# Nanobody replacements against a bacterial FCP1 homology domain-containing protein

The target, an FCP1 homology domain-containing protein: MPIANTVIFDLGGVLIDWNPEYLYRKIFSNDDDMRYFLENICTSAWNQEQDAGYPLTKATAELAFKYPQYDEEIKAYYGRWQEMFGGYNEECVSIFENLHQKQNCRLLALTNWSGETFHIAKNMYPFLNLFEGIVVSGDERIKKPDPRLYQILIDRYSIQPSKSIFIDDTKINVVVAVDLGFQAIHFLSANQLQEELQKWGLM

The starting nanobody, numbered sequentially along its chain: QVQLVESGGGLVQAGGSLRLSCAASGSSSKFFSEGWYRQAPGKQRELVAAILSSGRTRYADSVKGRFTLSRDNAKNTVYLQMNSLKPEDTAVYYCNVLDGENYWGQGTQVTVSS

A model of the two together, with the target as the first chain:
């Protein structure tokens, strides 16, 4: 039976609490206006292009040209990015820190994130410095679930997928990790994560 | 569907005034934005003025202080009062409404002579 020697964390939705509504509830006076904007103007799909490496200034200018009535609101997305953080998941970060203190495994991250904004998270959350390495999709111009991003992680850090546990809150990202030979946890909660890591003898 | 009927364009001398009207008809649950755009020959269509459902208004810098956007809720009509008109205001003016989809009027010509 292989013993896991590496744990790979997702960041958003696992360790870090990020939500554009934290910013836009301050900008819009009612939920209908906020939801319209986030569902039709500064959409998840639009932000994911920047997670894949599209430049923030170009994305902002192009969208503001298309919707000039929302110019200020669009510019706030990356201009007030830090206001989209609600903090970190204290229970999950405690699990991560305990794994780091034991020094029984390597700790890496694979995150969908713009390379232009990731430094903001690193400045806000010192626990990110405990990772051996963080692969950021925007820096590689490829995002999960594209297998090529996982392969970059494997090659850069000499990962053996069969001895590595991949943790992600997004099901399709987990499915691709399994297809590549990783052991995987579809993250649902801190309690579930702790139970899964205990089964592997890491906790 | 939303249908937009524009009126009020025409020829005016510099320094004069015009009032554009846009009456909206058809079924819609909510307009998130209502306003006016313009397109001069050889130029791209540009925002002139908009009112968001929050009540916030936005004006192009070139028209601030001269143009005023207003709404008559009873008539479901948006007005653009254009004062102190200049030859560079000459354009086709388009009404625009956003209810999840963009709807455009057919345009009304405004010509400002020197």
């Amino acid at each position: 039976m292989p013993i896991a020697n590496t744990v790979i964390f997702d960041l958003g939705g696992v360790l870090i609490d990020w939500n554009p509504e934290y910013l836009y509830r301050k900008i819009f006076s009612n939920d209908d206006d906020m939801r319209y904007f986030l569902e039709n103007i500064c959409t998840s799909a639009w932000n994911q292009e920047q997670d894949a490496g599209y430049p923030l200034t170009k994305a902002t200018a192009e969208l503001a040209f298309k919707y000039p009535q929302y110019d200020e609101e669009i510019k706030a997305y990356y201009g007030r990015w830090q206001e989209m953080f609600g903090g970190y998941n204290e229970e999950c970060v405690s699990i991560f820190e305990n794994l780091h203190q034991k020094q029984n495994c390597r700790l890496l991250a694979l995150t969908n994130w713009s390379g232009e904004t990731f430094h903001i998270a690193k400045n806000m959350y010192p626990f990110l410095n405990l990772f051996e390495g963080i692969v950021v999709s925007g820096d590689e111009r490829i995002k999960k679930p594209d297998p090529r991003l996982y392969q970059i992680l494997i090659d850069r850090y000499s990962i053996q997928p069969s001895k590595s546990i991949f943790i992600d809150d997004t099901k399709i990202n987990v499915v691709v990790a399994v297809d590549l030979g990783f052991q995987a946890i579809h993250f649902l909660s801190a309690n579930q994560l702790q139970e899964e890591l205990q089964k592997w003898g890491l906790m | 569907q939303v249908q937009l009927v524009e009126s009020g364009g025409g020829l005016v001398q510099a320094g004069g005034s015009l009032r554009l009207s846009c009456a909206a008809s058809g079924s819609s649950s909510k307009f998130f934005s209502e306003g006016w755009y313009r397109q001069a020959p050889g130029k791209q269509r540009e925002l002139v003025a908009a009112i968001l459902s929050s009540g916030r208004t936005r004006y192009a810098d070139s028209v601030k202080g001269r143009f005023t956007l207003s709404r008559d809720n009873a008539k479901n009509t948006v007005y653009l009062q254009m004062n102190s008109l200049k030859p560079e205001d000459t354009a086709v003016y388009y009404c625009n409404v956003l209810d999840g989809e963009n709807y455009w009027g057919q345009g009304t010509q405004v010509t400002v002579s020197s």

All structures here, and all verdicts on whether binding rises, falls or holds, are computed rather than measured.

## Design 1: p.Ser33Pro

The binder's Ser33, in CDR1, grazes target Gln69. Would proline change binding?

Result: Yes, predicted binding is far weaker, and the starting sequence remains the working design. No reliable pose emerges. Proline restricts the backbone and removes an amide hydrogen, which may distort CDR1.

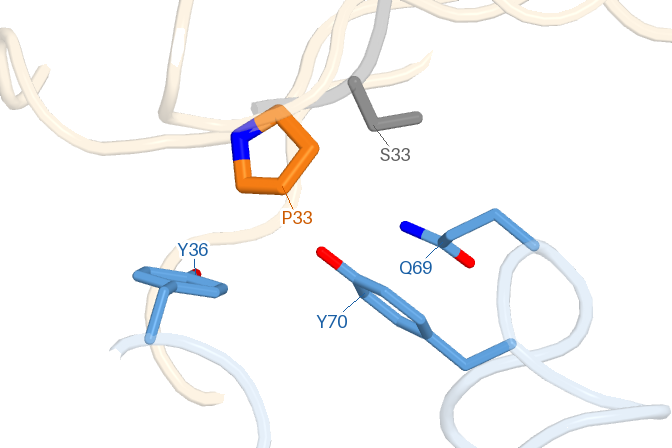
The p.Ser33Pro replacement near target Tyr36, Gln69 and Tyr70, with the old side chain gray, the new one orange and target residues blue. Dashes in these pictures mark polar contacts in a single prediction; only those that persist from model to model count as bonds in the text.

## Design 2: p.Lys30Gly

Binder Lys30, in CDR1, forms a salt bridge with target Asp33. Would the glycine variant bind more weakly or more strongly?

Result: Much more weakly, the model predicts, so lysine stays. The complex cannot be placed confidently, plausibly because glycine removes the charge pairing and loosens the loop.

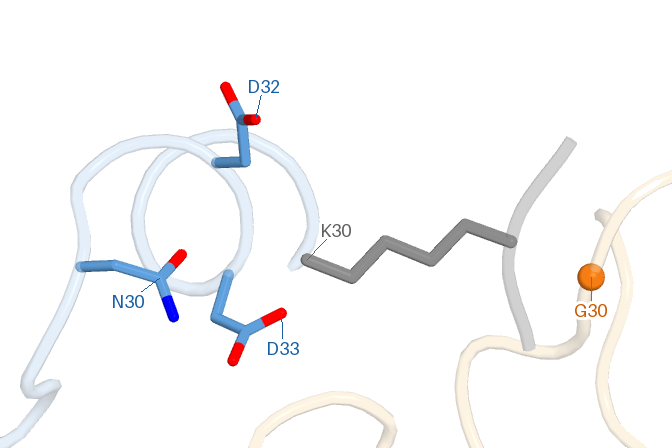
Binder p.Lys30Gly beside target Asn30, Asp32 and Asp33.

## Design 3: p.Leu52Phe and p.Arg58Asn

In CDR2, Leu52 rests against target Gln69 and Tyr70. Arg58 hydrogen-bonds to the Gln69 backbone, lies against Glu72 and forms salt bridges with Glu72 and Glu73. Keep this pair or toss it?

Result: Toss; predicted binding worsens greatly, with no dependable pose. The added bulk, the lost charge or both could be responsible.

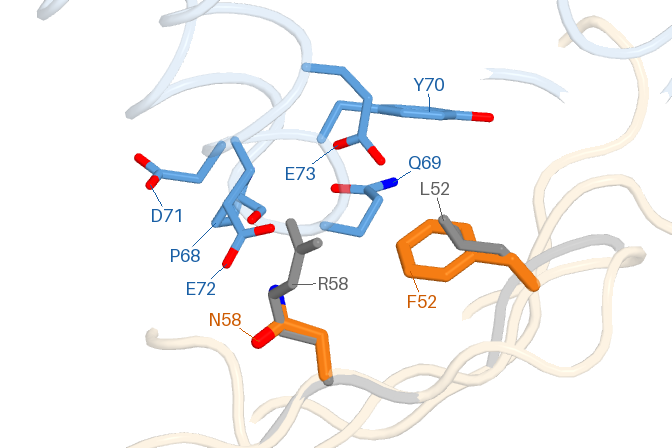
Binder p.Leu52Phe and p.Arg58Asn, laid onto the earlier pose, with target Pro68 through Glu73.

## Design 4: p.Phe32Val and p.Arg56Asn

Phe32 in CDR1 contacts target Tyr36, while Arg56 in CDR2 forms salt bridges with Glu72 and Glu73. Would this variant bind differently from the working design?

Result: Yes, far more weakly by prediction, and it is dropped. Its placement is uncertain. An aromatic ring and a positive charge vanish together, so neither can be singled out.

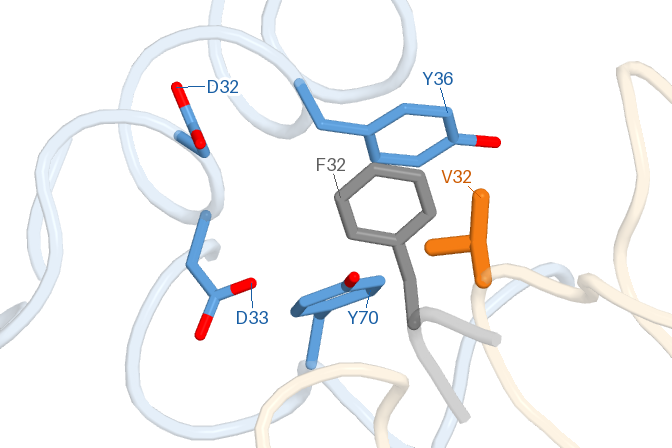
Binder p.Phe32Val with target Asp32, Asp33, Tyr36 and Tyr70.

## Design 5: p.Lys30His and p.Leu52His

Binder Lys30 pairs with target Asp33, and Leu52 sits against Gln69 and Tyr70. Would two histidines weaken or strengthen binding?

Result: A large weakening is predicted, with no convincing pose, so neither is kept. Histidine is mostly uncharged yet polar, and may substitute poorly at either position.

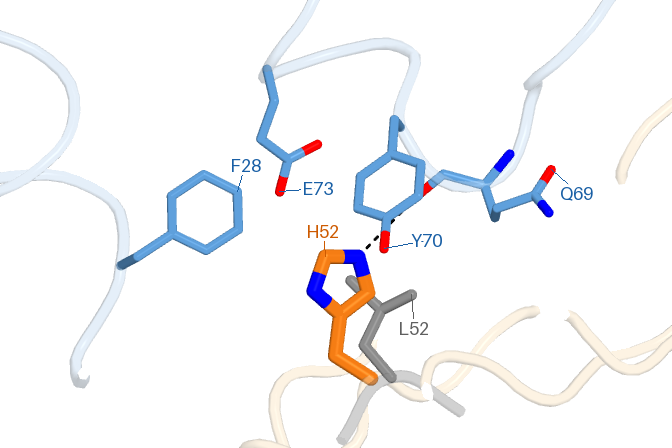
Binder p.Leu52His with target Phe28, Gln69, Tyr70 and Glu73.

## Design 6: p.Phe32His

The binder's Phe32 ring lies against target Tyr36. Is histidine here one to keep or toss?

Result: Toss; modelled binding worsens. His32 still meets Tyr36, but the salt bridge between binder Lys30 and target Asp33 disappears. The smaller, more polar ring may seat CDR1 less well.

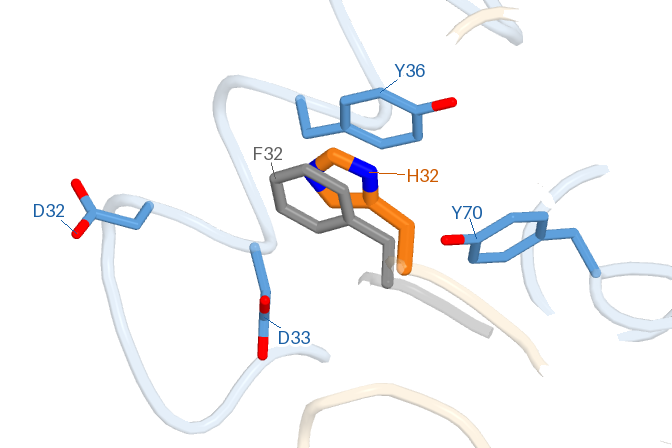
Binder p.Phe32His among target Asp32, Asp33, Tyr36 and Tyr70.

## Design 7: p.Phe32Tyr and p.Ser53Phe

Binder Phe32 touches target Tyr36, and Ser53 in CDR2 hydrogen-bonds to Asp33. Would these replacements alter binding?

Result: Yes, computed binding falls sharply, and both are set aside. No trustworthy pose is found. Phenylalanine cannot supply serine's hydrogen bond, although this pair alone cannot assign blame.

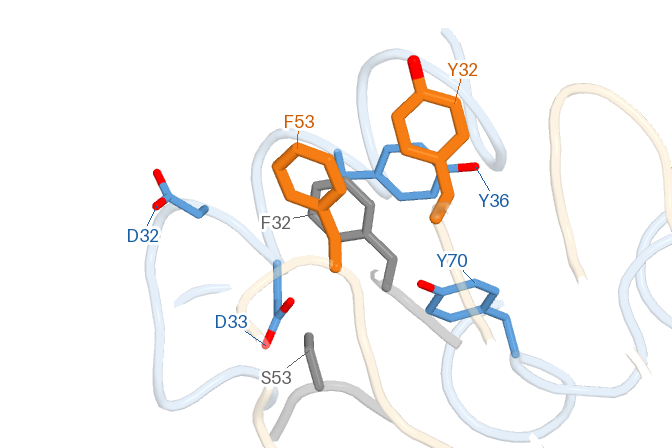
Binder p.Phe32Tyr and p.Ser53Phe with target Asp32, Asp33, Tyr36 and Tyr70.

## Design 8: p.Leu98Phe

Leu98, in CDR3, nestles against target Tyr36. Would phenylalanine bind more weakly or more strongly?

Result: Far more weakly, by prediction, so leucine stays. The binder finds no settled position, perhaps because the rigid ring does not fit leucine's space.

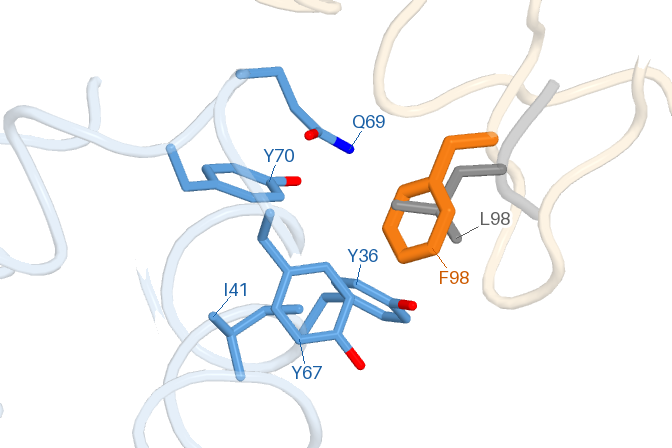
Binder p.Leu98Phe near target Tyr36, Ile41, Tyr67, Gln69 and Tyr70.

## Design 9: p.Leu98Val

Here valine replaces the same leucine beside target Tyr36. Keep or toss?

Result: Toss; expected binding drops steeply, again without a reliable pose. Both larger and smaller hydrophobic residues fare badly, suggesting that shape matters here.

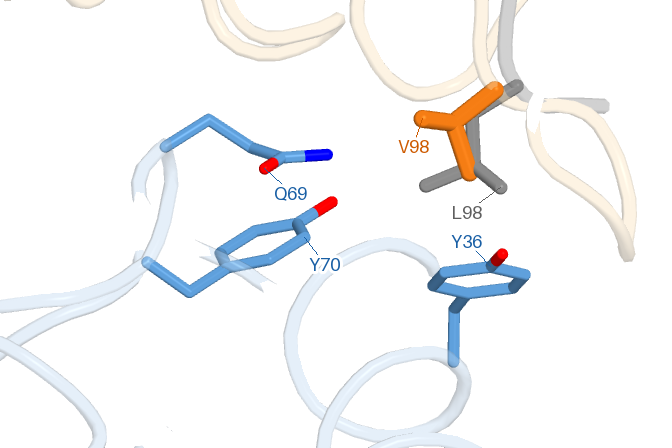
Binder p.Leu98Val near target Tyr36, Gln69 and Tyr70.

## Design 10: p.Ala50Gln

Ala50, in CDR2, only brushes target Gln69. Would glutamine make a difference?

Result: Yes, predicted binding is much weaker, and alanine remains. The pose is unresolved. A light contact need not mean spare room, and glutamine may crowd the target loop.

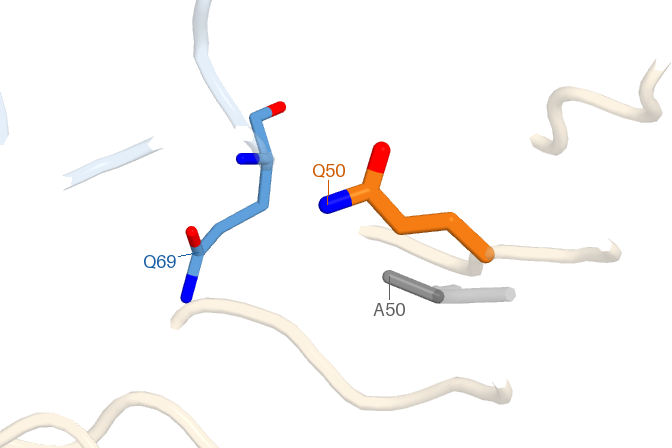
Binder p.Ala50Gln facing target Gln69.

## Design 11: p.Gly100Leu

Gly100, in CDR3, makes glancing contact with target Tyr36. Would the leucine variant bind more weakly or more strongly?

Result: Much more weakly in the model, so it is discarded. With no credible pose, the contacts cannot explain why leucine suits this spot poorly.

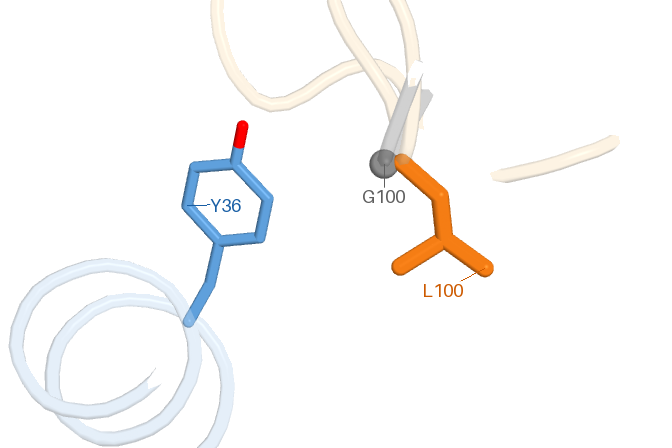
Binder p.Gly100Leu beside target Tyr36.

## Design 12: p.Phe32Tyr and p.Asp99Ala

Binder Phe32 leans on target Tyr36, while Asp99 in CDR3 has no lasting target contact. Keep or toss this pair?

Result: Keep; predicted binding improves, and this becomes the working design. Binder Tyr32 retains the Tyr36 contact and also touches and hydrogen-bonds to target Asp32. Binder Lys30 gains a salt bridge with that aspartate, and Leu98 meets target Tyr70.

Ala99 makes no steady contact, but removes a negative charge from a binder facing an acidic surface. That change, tyrosine's hydroxyl or both may help.

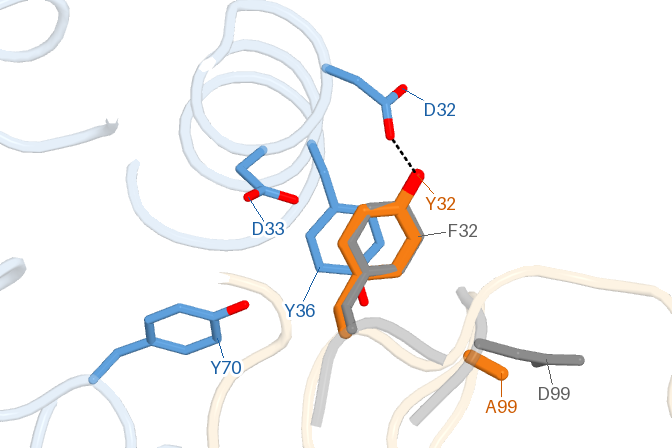
Binder p.Phe32Tyr and p.Asp99Ala with target Asp32, Asp33, Tyr36 and Tyr70.

## Design 13: p.Gly100Arg

Binder Gly100 still skims target Tyr36. Would arginine change binding relative to the new working design?

Result: No, predicted binding is essentially unchanged, and glycine stays. Arg100 finds no steady partner, although the Ala99 backbone gains a hydrogen bond to Tyr36. Size alone seems not to explain leucine's outcome, though that was tested on an earlier sequence.

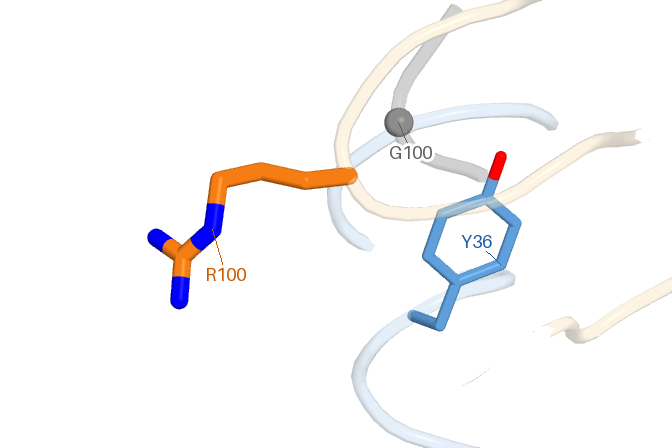
Binder p.Gly100Arg beside target Tyr36.

## Design 14: p.Ser53Tyr

Binder Ser53 hydrogen-bonds to target Asp33. Would tyrosine bind more weakly or more strongly?

Result: Far more weakly, the prediction says, so serine stays. No firm pose emerges. Tyrosine has a hydroxyl too, but carries it much farther out. Together with design 7, this suggests that an aromatic ring is too bulky here.

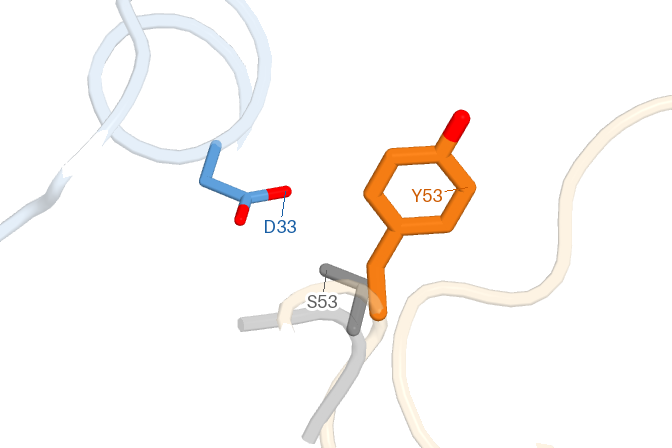
Binder p.Ser53Tyr facing target Asp33.

## Design 15: p.Arg56Gly

Binder Arg56 forms salt bridges with target Glu72 and Glu73. Keep glycine or toss it?

Result: Either; predicted binding is about equal, and the working design retains arginine. Gly56 has no steady contact, and Arg58 loses its bridge to Glu72, but binder Ser54 now meets target Phe28 and Asp33. These contacts may compensate, or the lost bridges may contribute little.

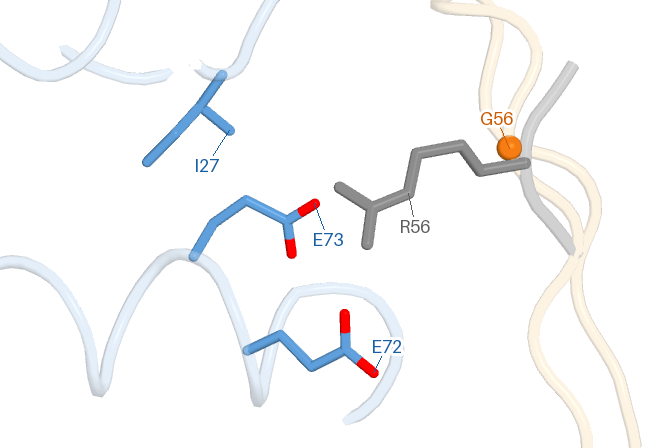
Binder p.Arg56Gly with target Ile27, Glu72 and Glu73.

## Design 16: p.Asn102Glu

Asn102, in CDR3, lightly touches target Tyr67. Would glutamate change binding?

Result: Yes, stronger binding is predicted, and Glu102 joins the working design. It has no persistent target contact, and binder Leu98 stops resting against Tyr36. The contacts do not explain this gain.

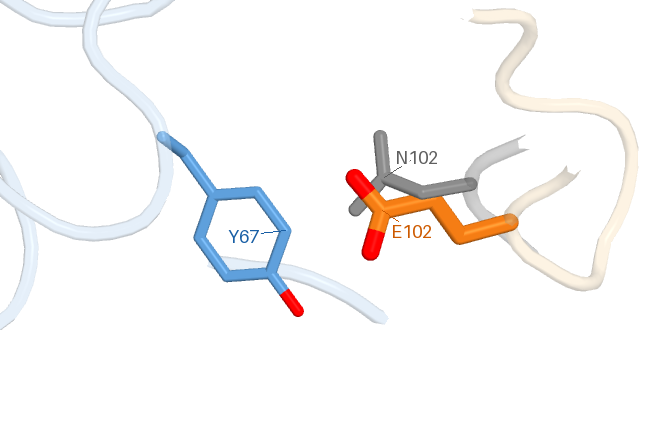
Binder p.Asn102Glu near target Tyr67.

## Design 17: p.Gly100Arg

With Glu102 in place, binder Gly100 grazes target Tyr36 and Asn40. Would arginine now weaken or strengthen binding?

Result: Probably neither; the predictions are roughly equal, and glycine remains. Again the Ala99 backbone bonds to Tyr36 while Arg100 lacks a steady partner, so its charge seems to add little.

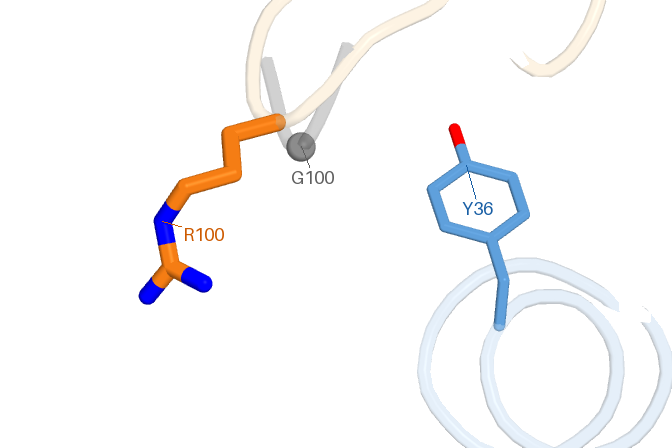
Binder p.Gly100Arg next to target Tyr36.

## Design 18: p.Leu52Ile

Binder Leu52 lies against target Gln69 and Tyr70. Is its isomer one to keep or toss?

Result: Keep; computed binding improves, giving a new working design. Ile52 holds both contacts. Elsewhere, binder Tyr32 gains a backbone hydrogen bond with target Tyr70, Ser54 meets Phe28, and Arg56 bonds to the Gln69 backbone. Branching closer to the backbone may seat CDR2 better without adding bulk.

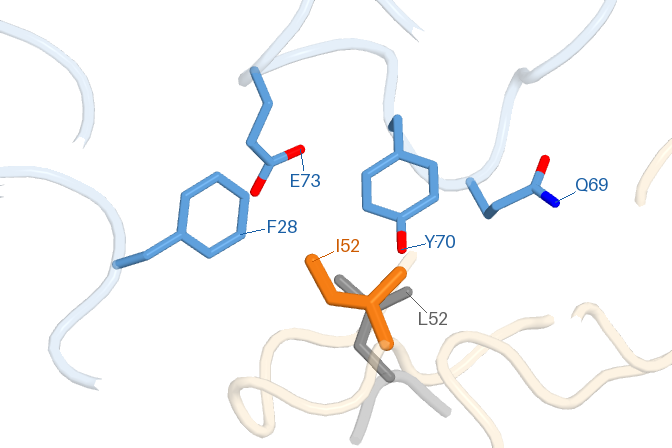
Binder p.Leu52Ile with target Phe28, Gln69, Tyr70 and Glu73.

## The final design

The best design carries p.Phe32Tyr, p.Leu52Ile, p.Asp99Ala and p.Asn102Glu. It is predicted to bind far better than the starting nanobody, with a confidently modelled interface.

Its sequence: QVQLVESGGGLVQAGGSLRLSCAASGSSSKFYSEGWYRQAPGKQRELVAAIISSGRTRYADSVKGRFTLSRDNAKNTVYLQMNSLKPEDTAVYYCNVLAGEEYWGQGTQVTVSS

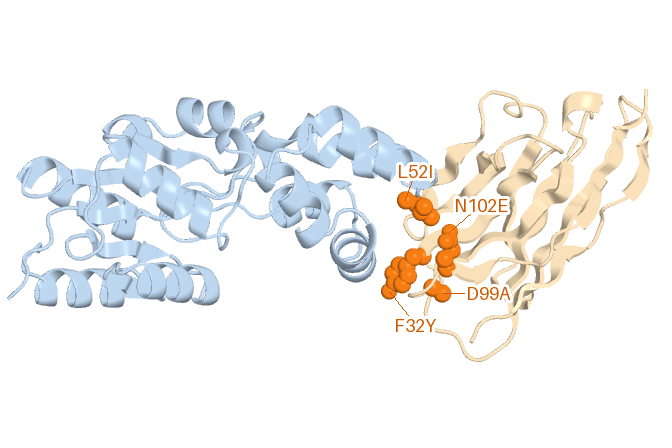
The whole final complex, with the target pale blue, the binder pale orange and side chains that differ from the start as orange spheres.

## What this target wants

Along the target helix bearing Asp32, Asp33 and Tyr36, the predictions favor a positive lysine at binder position 30, a small hydrogen-bonding serine at 53 and a large aromatic ring at 32. Tyrosine serves there, though its gain was seen only together with Ala99.

At the target's Pro68 to Tyr70 loop, they favor compact nonpolar residues: alanine at binder position 50 and isoleucine at 52. Framework Tyr37 and Leu47, never varied, rest against Pro68, and Tyr37 also hydrogen-bonds to Gln69.

Binder arginines meet the adjoining acidic stretch, with Arg58 finally pairing with Asp71, and Arg56 with Glu72 and Glu73. Arg56 appears dispensable, while Arg58 was never changed alone. In CDR3, the predictions favor Leu98 and Glu102, although neither makes a steady contact in the final model.

They argue against glycine at binder position 30, histidine at 32, proline at 33, glutamine at 50, aromatic rings at 53, phenylalanine or valine at 98, and leucine at 100. Even against this acidic surface, adding a positive charge without a partner brings no predicted gain.